Fitting a minibinder to the helical face of a fasciclin domain

An isoleucine sits on a helix in the middle of this binding site, with alanines beside it and aspartates just beyond. It belongs to a fasciclin domain-containing protein from an unclassified Chamaesiphon, the target of a 67-residue minibinder. The sequence used here may be just one domain of that protein.

Target: MASVFDTLLKFKDIEIFVTALQIADLDRTLNTAGEFTIFAPNNRAFTSLPKLTLQKLSQNSDLLTKLLSMHIIHGKLKHEDLLKMYDSGERKVARSSINGIQLEIDLNDGIKIGDSSILSVDASADNGIIYPIDRVIRKMGDGSWELGE

Starting binder: DDYEKPFEFHIERFKKFKLVENLDDFLEEVKELIKDIKSEKDLSKEERKEFYKFVFQQLMEFLIKLQ

Structure prediction before any mutation:
Amino acid sequence: MASVFDTLLKFKDIEIFVTALQIADLDRTLNTAGEFTIFAPNNRAFTSLPKLTLQKLSQNSDLLTKLLSMHIIHGKLKHEDLLKMYDSGERKVARSSINGIQLEIDLNDGIKIGDSSILSVDASADNGIIYPIDRVIRKMGDGSWELGE
Amino acid sequence: DDYEKPFEFHIERFKKFKLVENLDDFLEEVKELIKDIKSEKDLSKEERKEFYKFVFQQLMEFLIKLQ
């Protein structure tokens, strides 16, 4: 089974996200020891970002790197694990991104992170799990992180 | 001999991407360029960082243009 980053490279509709990870040198991070869960926005999620948000990102590469890091958490958080948590009565699950931002995973109506919905679990990799998502994660519900509208 | 320094060669190559109007074609060129930069042994860490900052900017500006 391939690494999580090698598995990402096989996805057809996430090339913007993969390219951005490479520019930010996060592909190197994903090939280090340990396990990762990646919430991977598809290309449409990126092309639908507000113009103001894209302008901020174009002017500040550190901000883009910070945004990308929010999409990666340590460990394999399997879809099966989320289902078990739902069955146990949990409706919101917290996990920390690799850059220390608290992600709130909402289990009430499908699986959501902020405004982003998990589309499917397409791939399991040696060191991780990939969840395609339909929107770029730009804010958390508790207000701890926000990048434009 | 039209050899350029590796950094300047890659910058000039990337500037030609601005003629590309299609996202799929643009991303394909970016992927090939990143592959070449990662294999380029004559770039300093600072040059790589500056190149990647430039590519980030161009990618975001391309997405703005698509809207």

Every structure and binding outcome here was computed, and none was measured.

That isoleucine is target I23, and binder I34, Y52, V55 and F56 initially surrounded it. The binder's second helix lay along target E15 to I23, with its K38 reaching target D27. Its third helix crossed target K51 to L64, and its terminal Q67 hydrogen-bonded to the backbone of target T47 and L49. Each trial edited the binder and was compared with the running best, at first this starting design.

In trial 1, predicted binding stayed level with Y52F. Without its hydroxyl, this third-helix ring moved from target I23 to T19 and Q22. Contacts elsewhere were both gained and lost, apparently an even trade, and the edit was not kept.

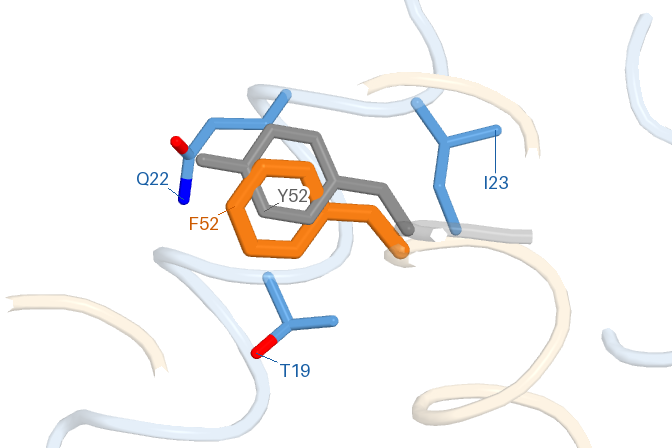
Y52F near target T19, Q22 and I23, with the old binder overlaid on the new pose; close-ups show old side chains in gray, new ones in orange and target residues in blue. Dashes in these pictures mark polar contacts in a single prediction; a bond that most other predictions lack is treated as absent in the text.

Trial 2 made Q57K, which likely favored complex formation. Both side chains lay against target S58, so the local contact explains little. Farther away, binder K38 gained a salt bridge to target D25 and a hydrogen bond to the Q22 backbone, while binder V30 reached target I23. The benefit may have come from a better seating of the second helix. This became the running best.

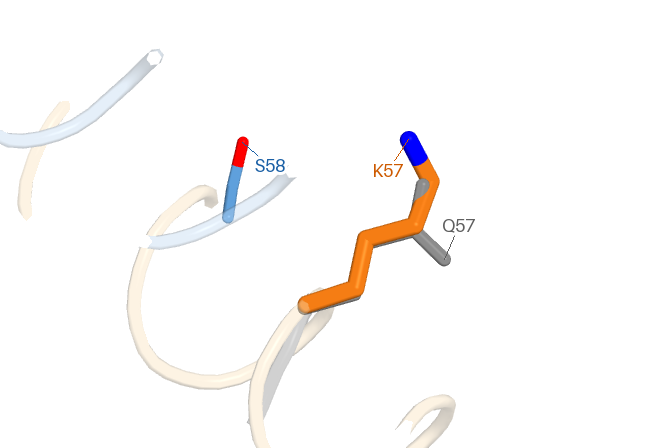
Q57K beside target S58.

With K53Y in trial 3, modelled binding went down. The lysine had rested on target S61, and the tyrosine added packing on Q59 and hydrogen bonds to the S58 and Q59 backbone. However, binder V30 and I34 both left target I23, and binder K38 lost its bond to target Q22. Gains at the rim seemingly could not pay for losses at the center.

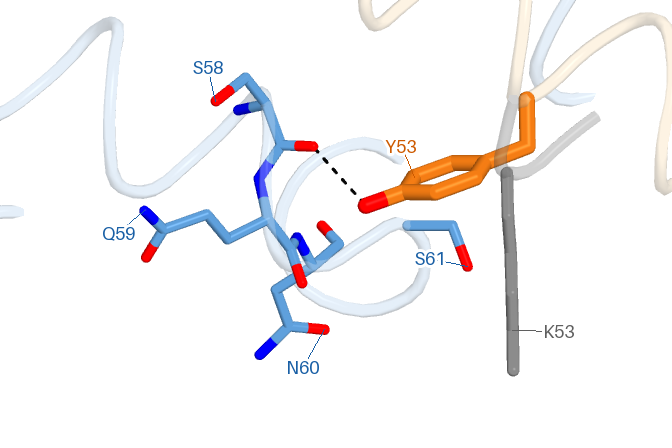
K53Y with target S58, Q59, N60 and S61.

Given K31N in trial 4, predicted binding dropped. This second-helix lysine had only grazed target T19 and Q22, whereas asparagine hydrogen-bonded to T19. Binder L27 lost its packing on that same threonine, and the V30 and K38 contacts with target I23 and Q22 went too. An exposed hydrogen bond competes with water and may have been a poor substitute.

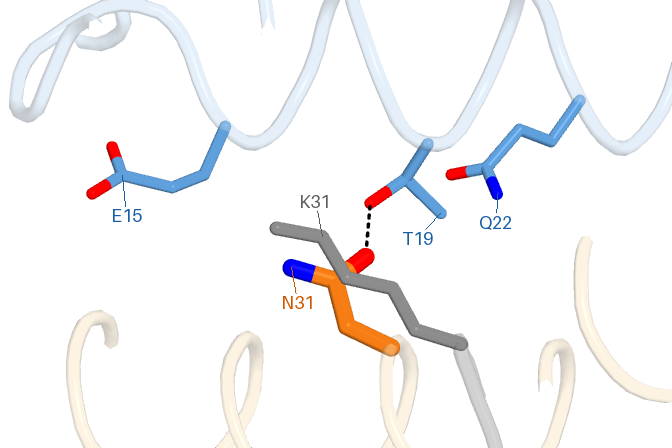
K31N with target E15, T19 and Q22.

Q67M, in trial 5, likely disfavored complex formation. Methionine packed on target K51 and L54 but lacked the amide that could bond to the T47 and L49 backbone. The pose shifted, taking binder L23 off target I16 and binder L27 and V30 off target T19. This suggested that the terminal glutamine helped position the whole binder.

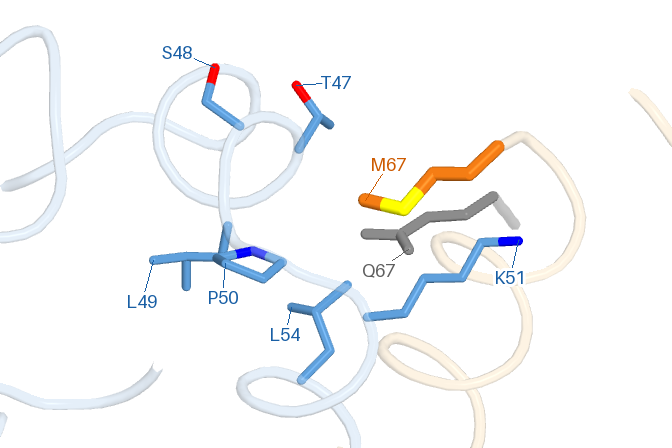
Q67M with target T47 through K51 and L54.

When trial 6 made L33F, computed binding stayed put. Neither residue at this second-helix position touched the target consistently, so the larger ring had little to offer the interface. Leucine stayed.

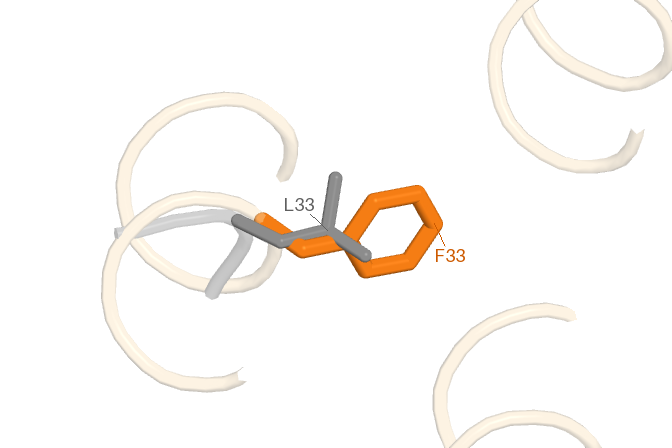
L33F, with no target residue close enough to draw.

Predicted binding fell with M60E in trial 7. From the third helix, methionine had covered target L57, S58 and L64. Glutamate touched only Q55, and the binder adopted a different pose. Burying a carboxylate against leucines is costly, which probably explains why the original fit was abandoned.

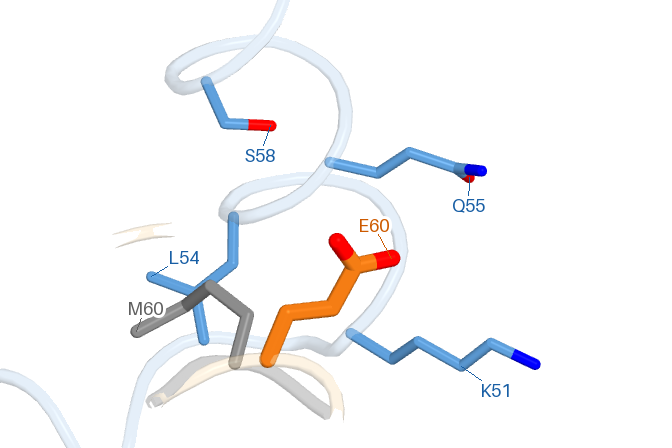
M60E near target K51, L54, Q55 and S58, with the old binder overlaid.

Trial 8 combined K31W/Q67H, which likely worked against complex formation. Tryptophan reached target L9, E15 and V18, while histidine kept the backbone bond to L49 but lost the one to T47. The pose shifted, and the second helix gave up contacts with target I16 and T19. Neither edit can be blamed alone.

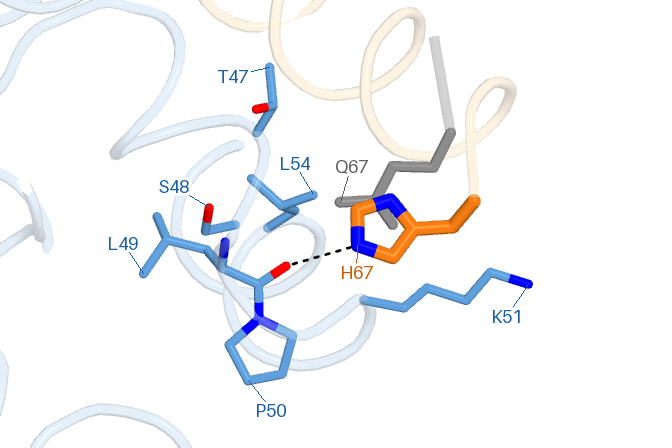
Q67H with target T47 through K51 and L54.

With Q67V in trial 9, modelled binding went down. Valine, short and nonpolar, replaced both backbone bonds with a faint touch on target K51. The binder moved, and its F56 slid from target A24 and S61 toward L57 and S58, again suggesting a lost anchor.

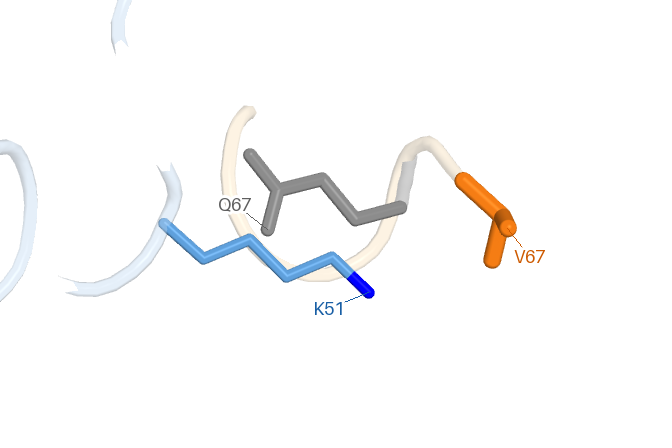
Q67V near target K51, with the old binder overlaid.

Given F56Y in trial 10, predicted binding dropped. The phenylalanine on the third helix had contacted target I23, A24, S61 and L64, but tyrosine retained only I23 and L64. Binder K38 also lost its bond to target Q22. There may have been too little room here for an added hydroxyl.

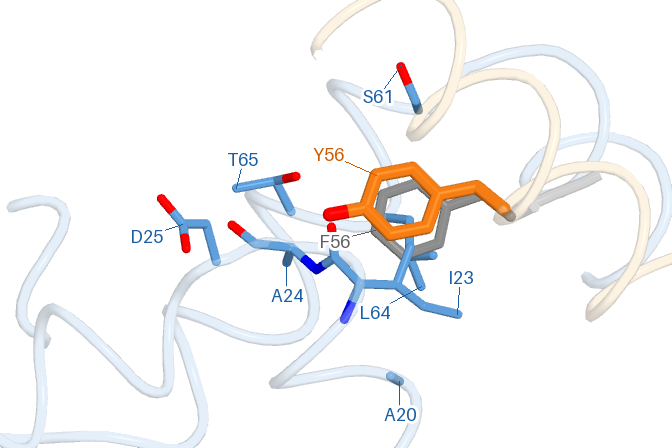
F56Y among target A20, I23, A24, S61, L64 and T65.

K57V, in trial 11, likely disfavored complex formation. Valine hardly reached target S58, where lysine had packed, and binder L27 and V30 lost their hold on target T19, with V30 also leaving I23. Lysine's length and greater comfort in a helix may both matter. Its charge could also help, since glutamine had ranked below it too.

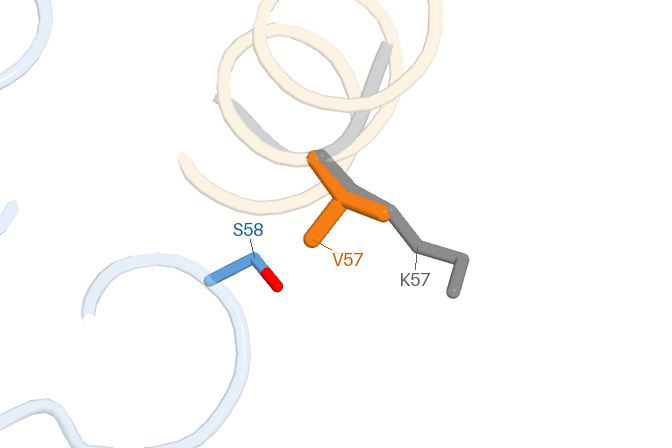
K57V beside target S58, with the old binder overlaid.

After L27V in trial 12, computed binding stayed about the same. Leucine had spanned target E15, I16 and T19, while the shorter valine touched only E15. In the shifted pose, binder K31 formed a salt bridge with target E15, perhaps offsetting the lost packing. The edit was not carried forward.

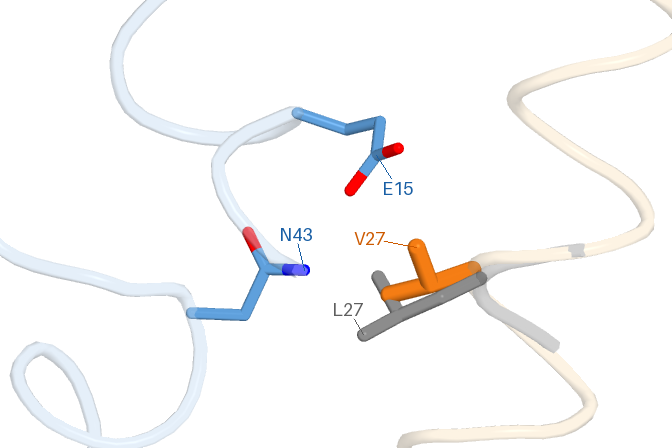
L27V near target E15 and N43, with the old binder overlaid.

Predicted binding declined with L59N/L63Q in trial 13. Binder L59 had sat lightly against target A20 and I23, and binder L63 had packed on target I16, F46 and L54. Asparagine moved to I16 and glutamine to F46 and T47 as the pose shifted. New salt bridges formed elsewhere, but amides probably suited this greasy surface poorly. The two edits' shares could not be separated.

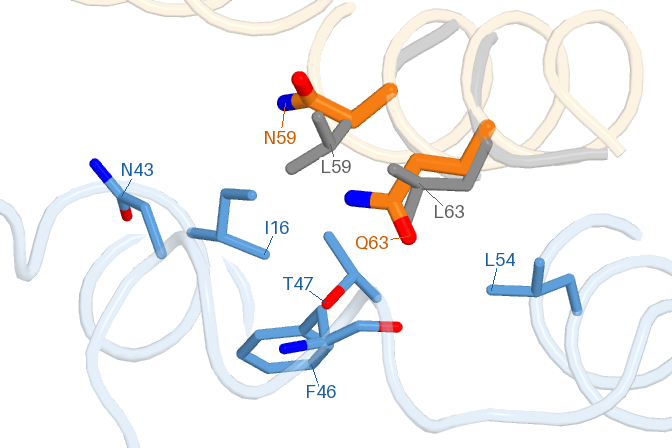
L59N/L63Q near target I16, N43, F46, T47 and L54, with the old binder overlaid.

Trial 14 made Q67T, which likely hindered complex formation. Threonine only brushed target T47 and K51 and made neither backbone bond. The pose shifted, pulling binder L23 and L27 off target I16. Polarity alone seemed insufficient without glutamine's reach and amide group.

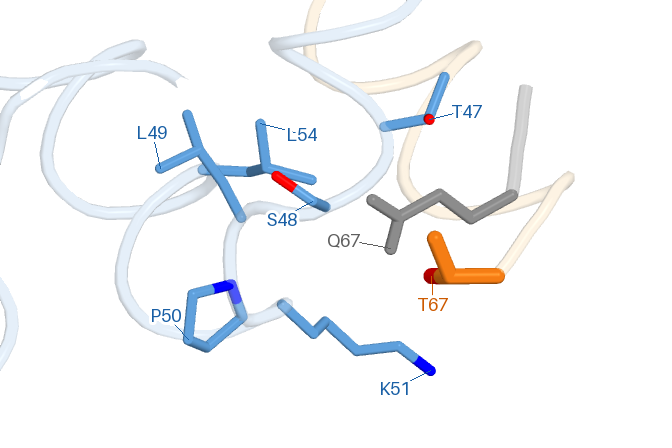
Q67T with target T47 through K51 and L54.

With F56T in trial 15, modelled binding went up. Threonine kept the contacts with target S61 and L64 and gave up I23 and A24. Binder L59 now packed on target I23 and binder M60 on target L54, although binder K53 left target S61. Taken with the tyrosine result, this suggested that a ring crowded the spot and a smaller residue let its neighbors settle in. The design became the running best.

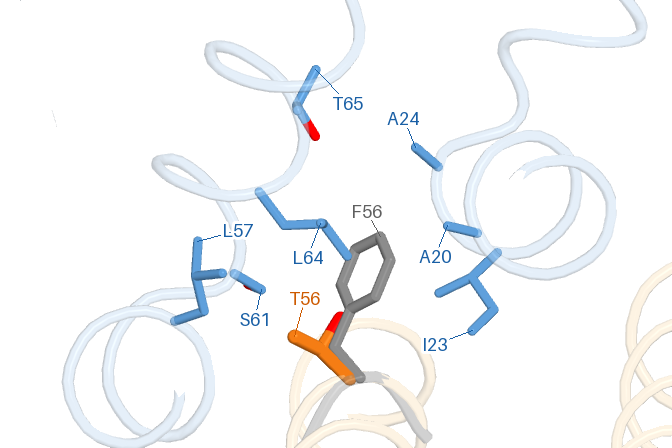
F56T among target A20, I23, A24, L57, S61, L64 and T65.

Given L27F/Q67Y in trial 16, predicted binding dropped sharply. Phenylalanine touched target E15, I16 and T19, just as leucine had, while tyrosine exchanged the terminal hydrogen bonds for packing on T47. Binder L23, V30 and I64 lost target I16, I23 and K51, respectively. Losing glutamine fit the earlier pattern, but the size of the fall could not be assigned to either edit.

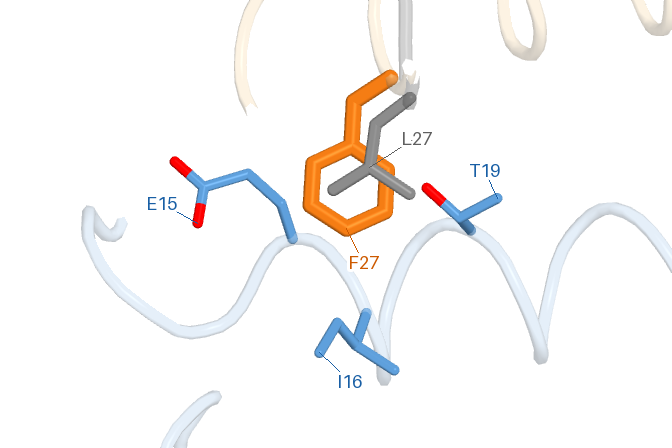
L27F with target E15, I16 and T19.

Y52K/V55A, in trial 17, likely favored complex formation. In the running best, binder Y52 had packed on target I23, A24 and S61 and hydrogen-bonded to S61 and T65. Lysine kept the S61 packing and a bond to T65, and added a salt bridge to target D62. Alanine still touched target I23, as valine had, though binder V30 lost that contact. Charge pairing and reduced bulk were both plausible contributors, and the pair was carried forward together as the running best.

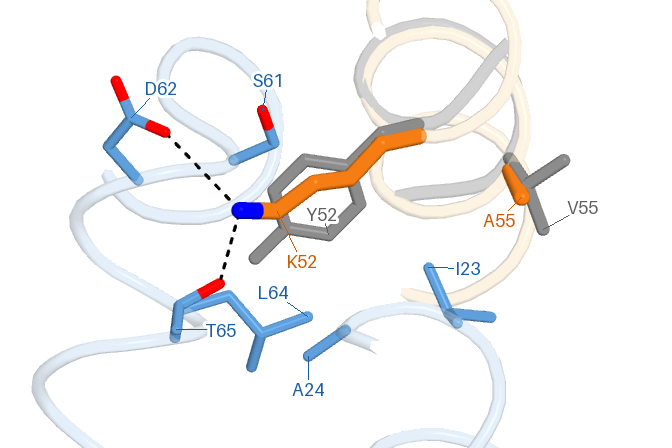
Y52K/V55A with target I23, A24, S61, D62, L64 and T65.

When trial 18 made E61L, computed binding stayed put. This third-helix glutamate had scarcely met target S58. Leucine packed against it, and binder K52 and L63 picked up target A24 and F46. Covering a small polar residue at the rim probably offered little, and the edit was not kept.

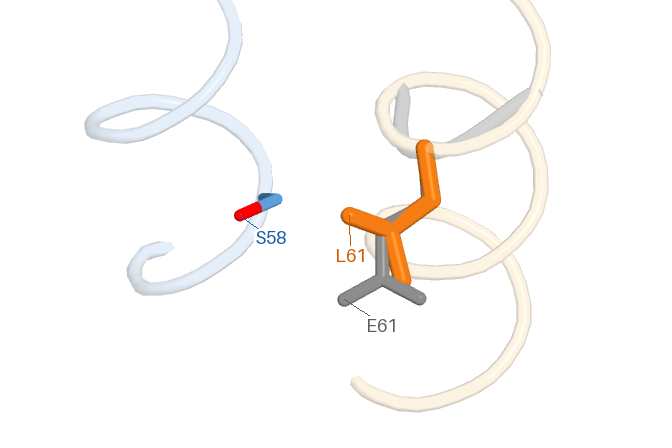
E61L beside target S58.

Predicted binding also stayed level with E61T in trial 19. Threonine skimmed target S58 as glutamate had, suggesting that this position cared little about charge or size. Glutamate remained.

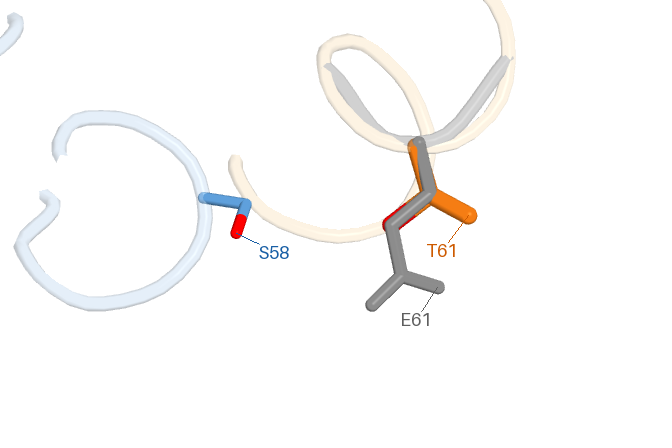
E61T beside target S58.

The overall best was the design from trial 17, carrying Y52K/V55A/F56T/Q57K. Its predicted binding was far better than that of the start, and its interface was modelled with confidence.

Final binder: DDYEKPFEFHIERFKKFKLVENLDDFLEEVKELIKDIKSEKDLSKEERKEFKKFATKQLMEFLIKLQ

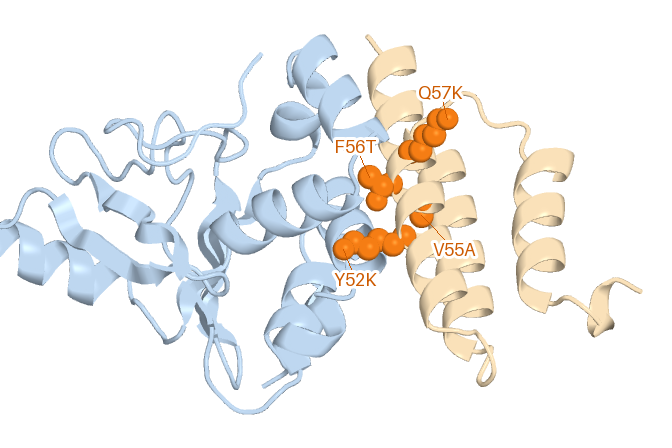
The final complex, with the target in pale blue, the binder in pale orange and side chains that differ from the start as orange spheres.

On this target, the predictions favor a nonpolar center with modest side chains. Binder L23, L27, V30 and I34 covered the target helix from E15 to I23, while binder L59, M60, L63 and I64 covered the surface formed by target I16, A20, I23, L54, L57 and L64. Threonine was preferred to an aromatic ring at binder position 56, and alanine served at 55 when paired with lysine at 52.

At the edges, the predictions favor long polar side chains: binder K38 facing target D25 and D27, binder K52 facing target D62 and T65, binder K57 beside target S58, and binder Q67 bonding to the backbone of target T47 and L49. Binder positions 33 and 61 tolerated the changes tried. The things to avoid are a negative charge at binder position 60, amides at 59 and 63 together, replacing Q67, and new rim contacts that cost packing on target I16, T19 or I23.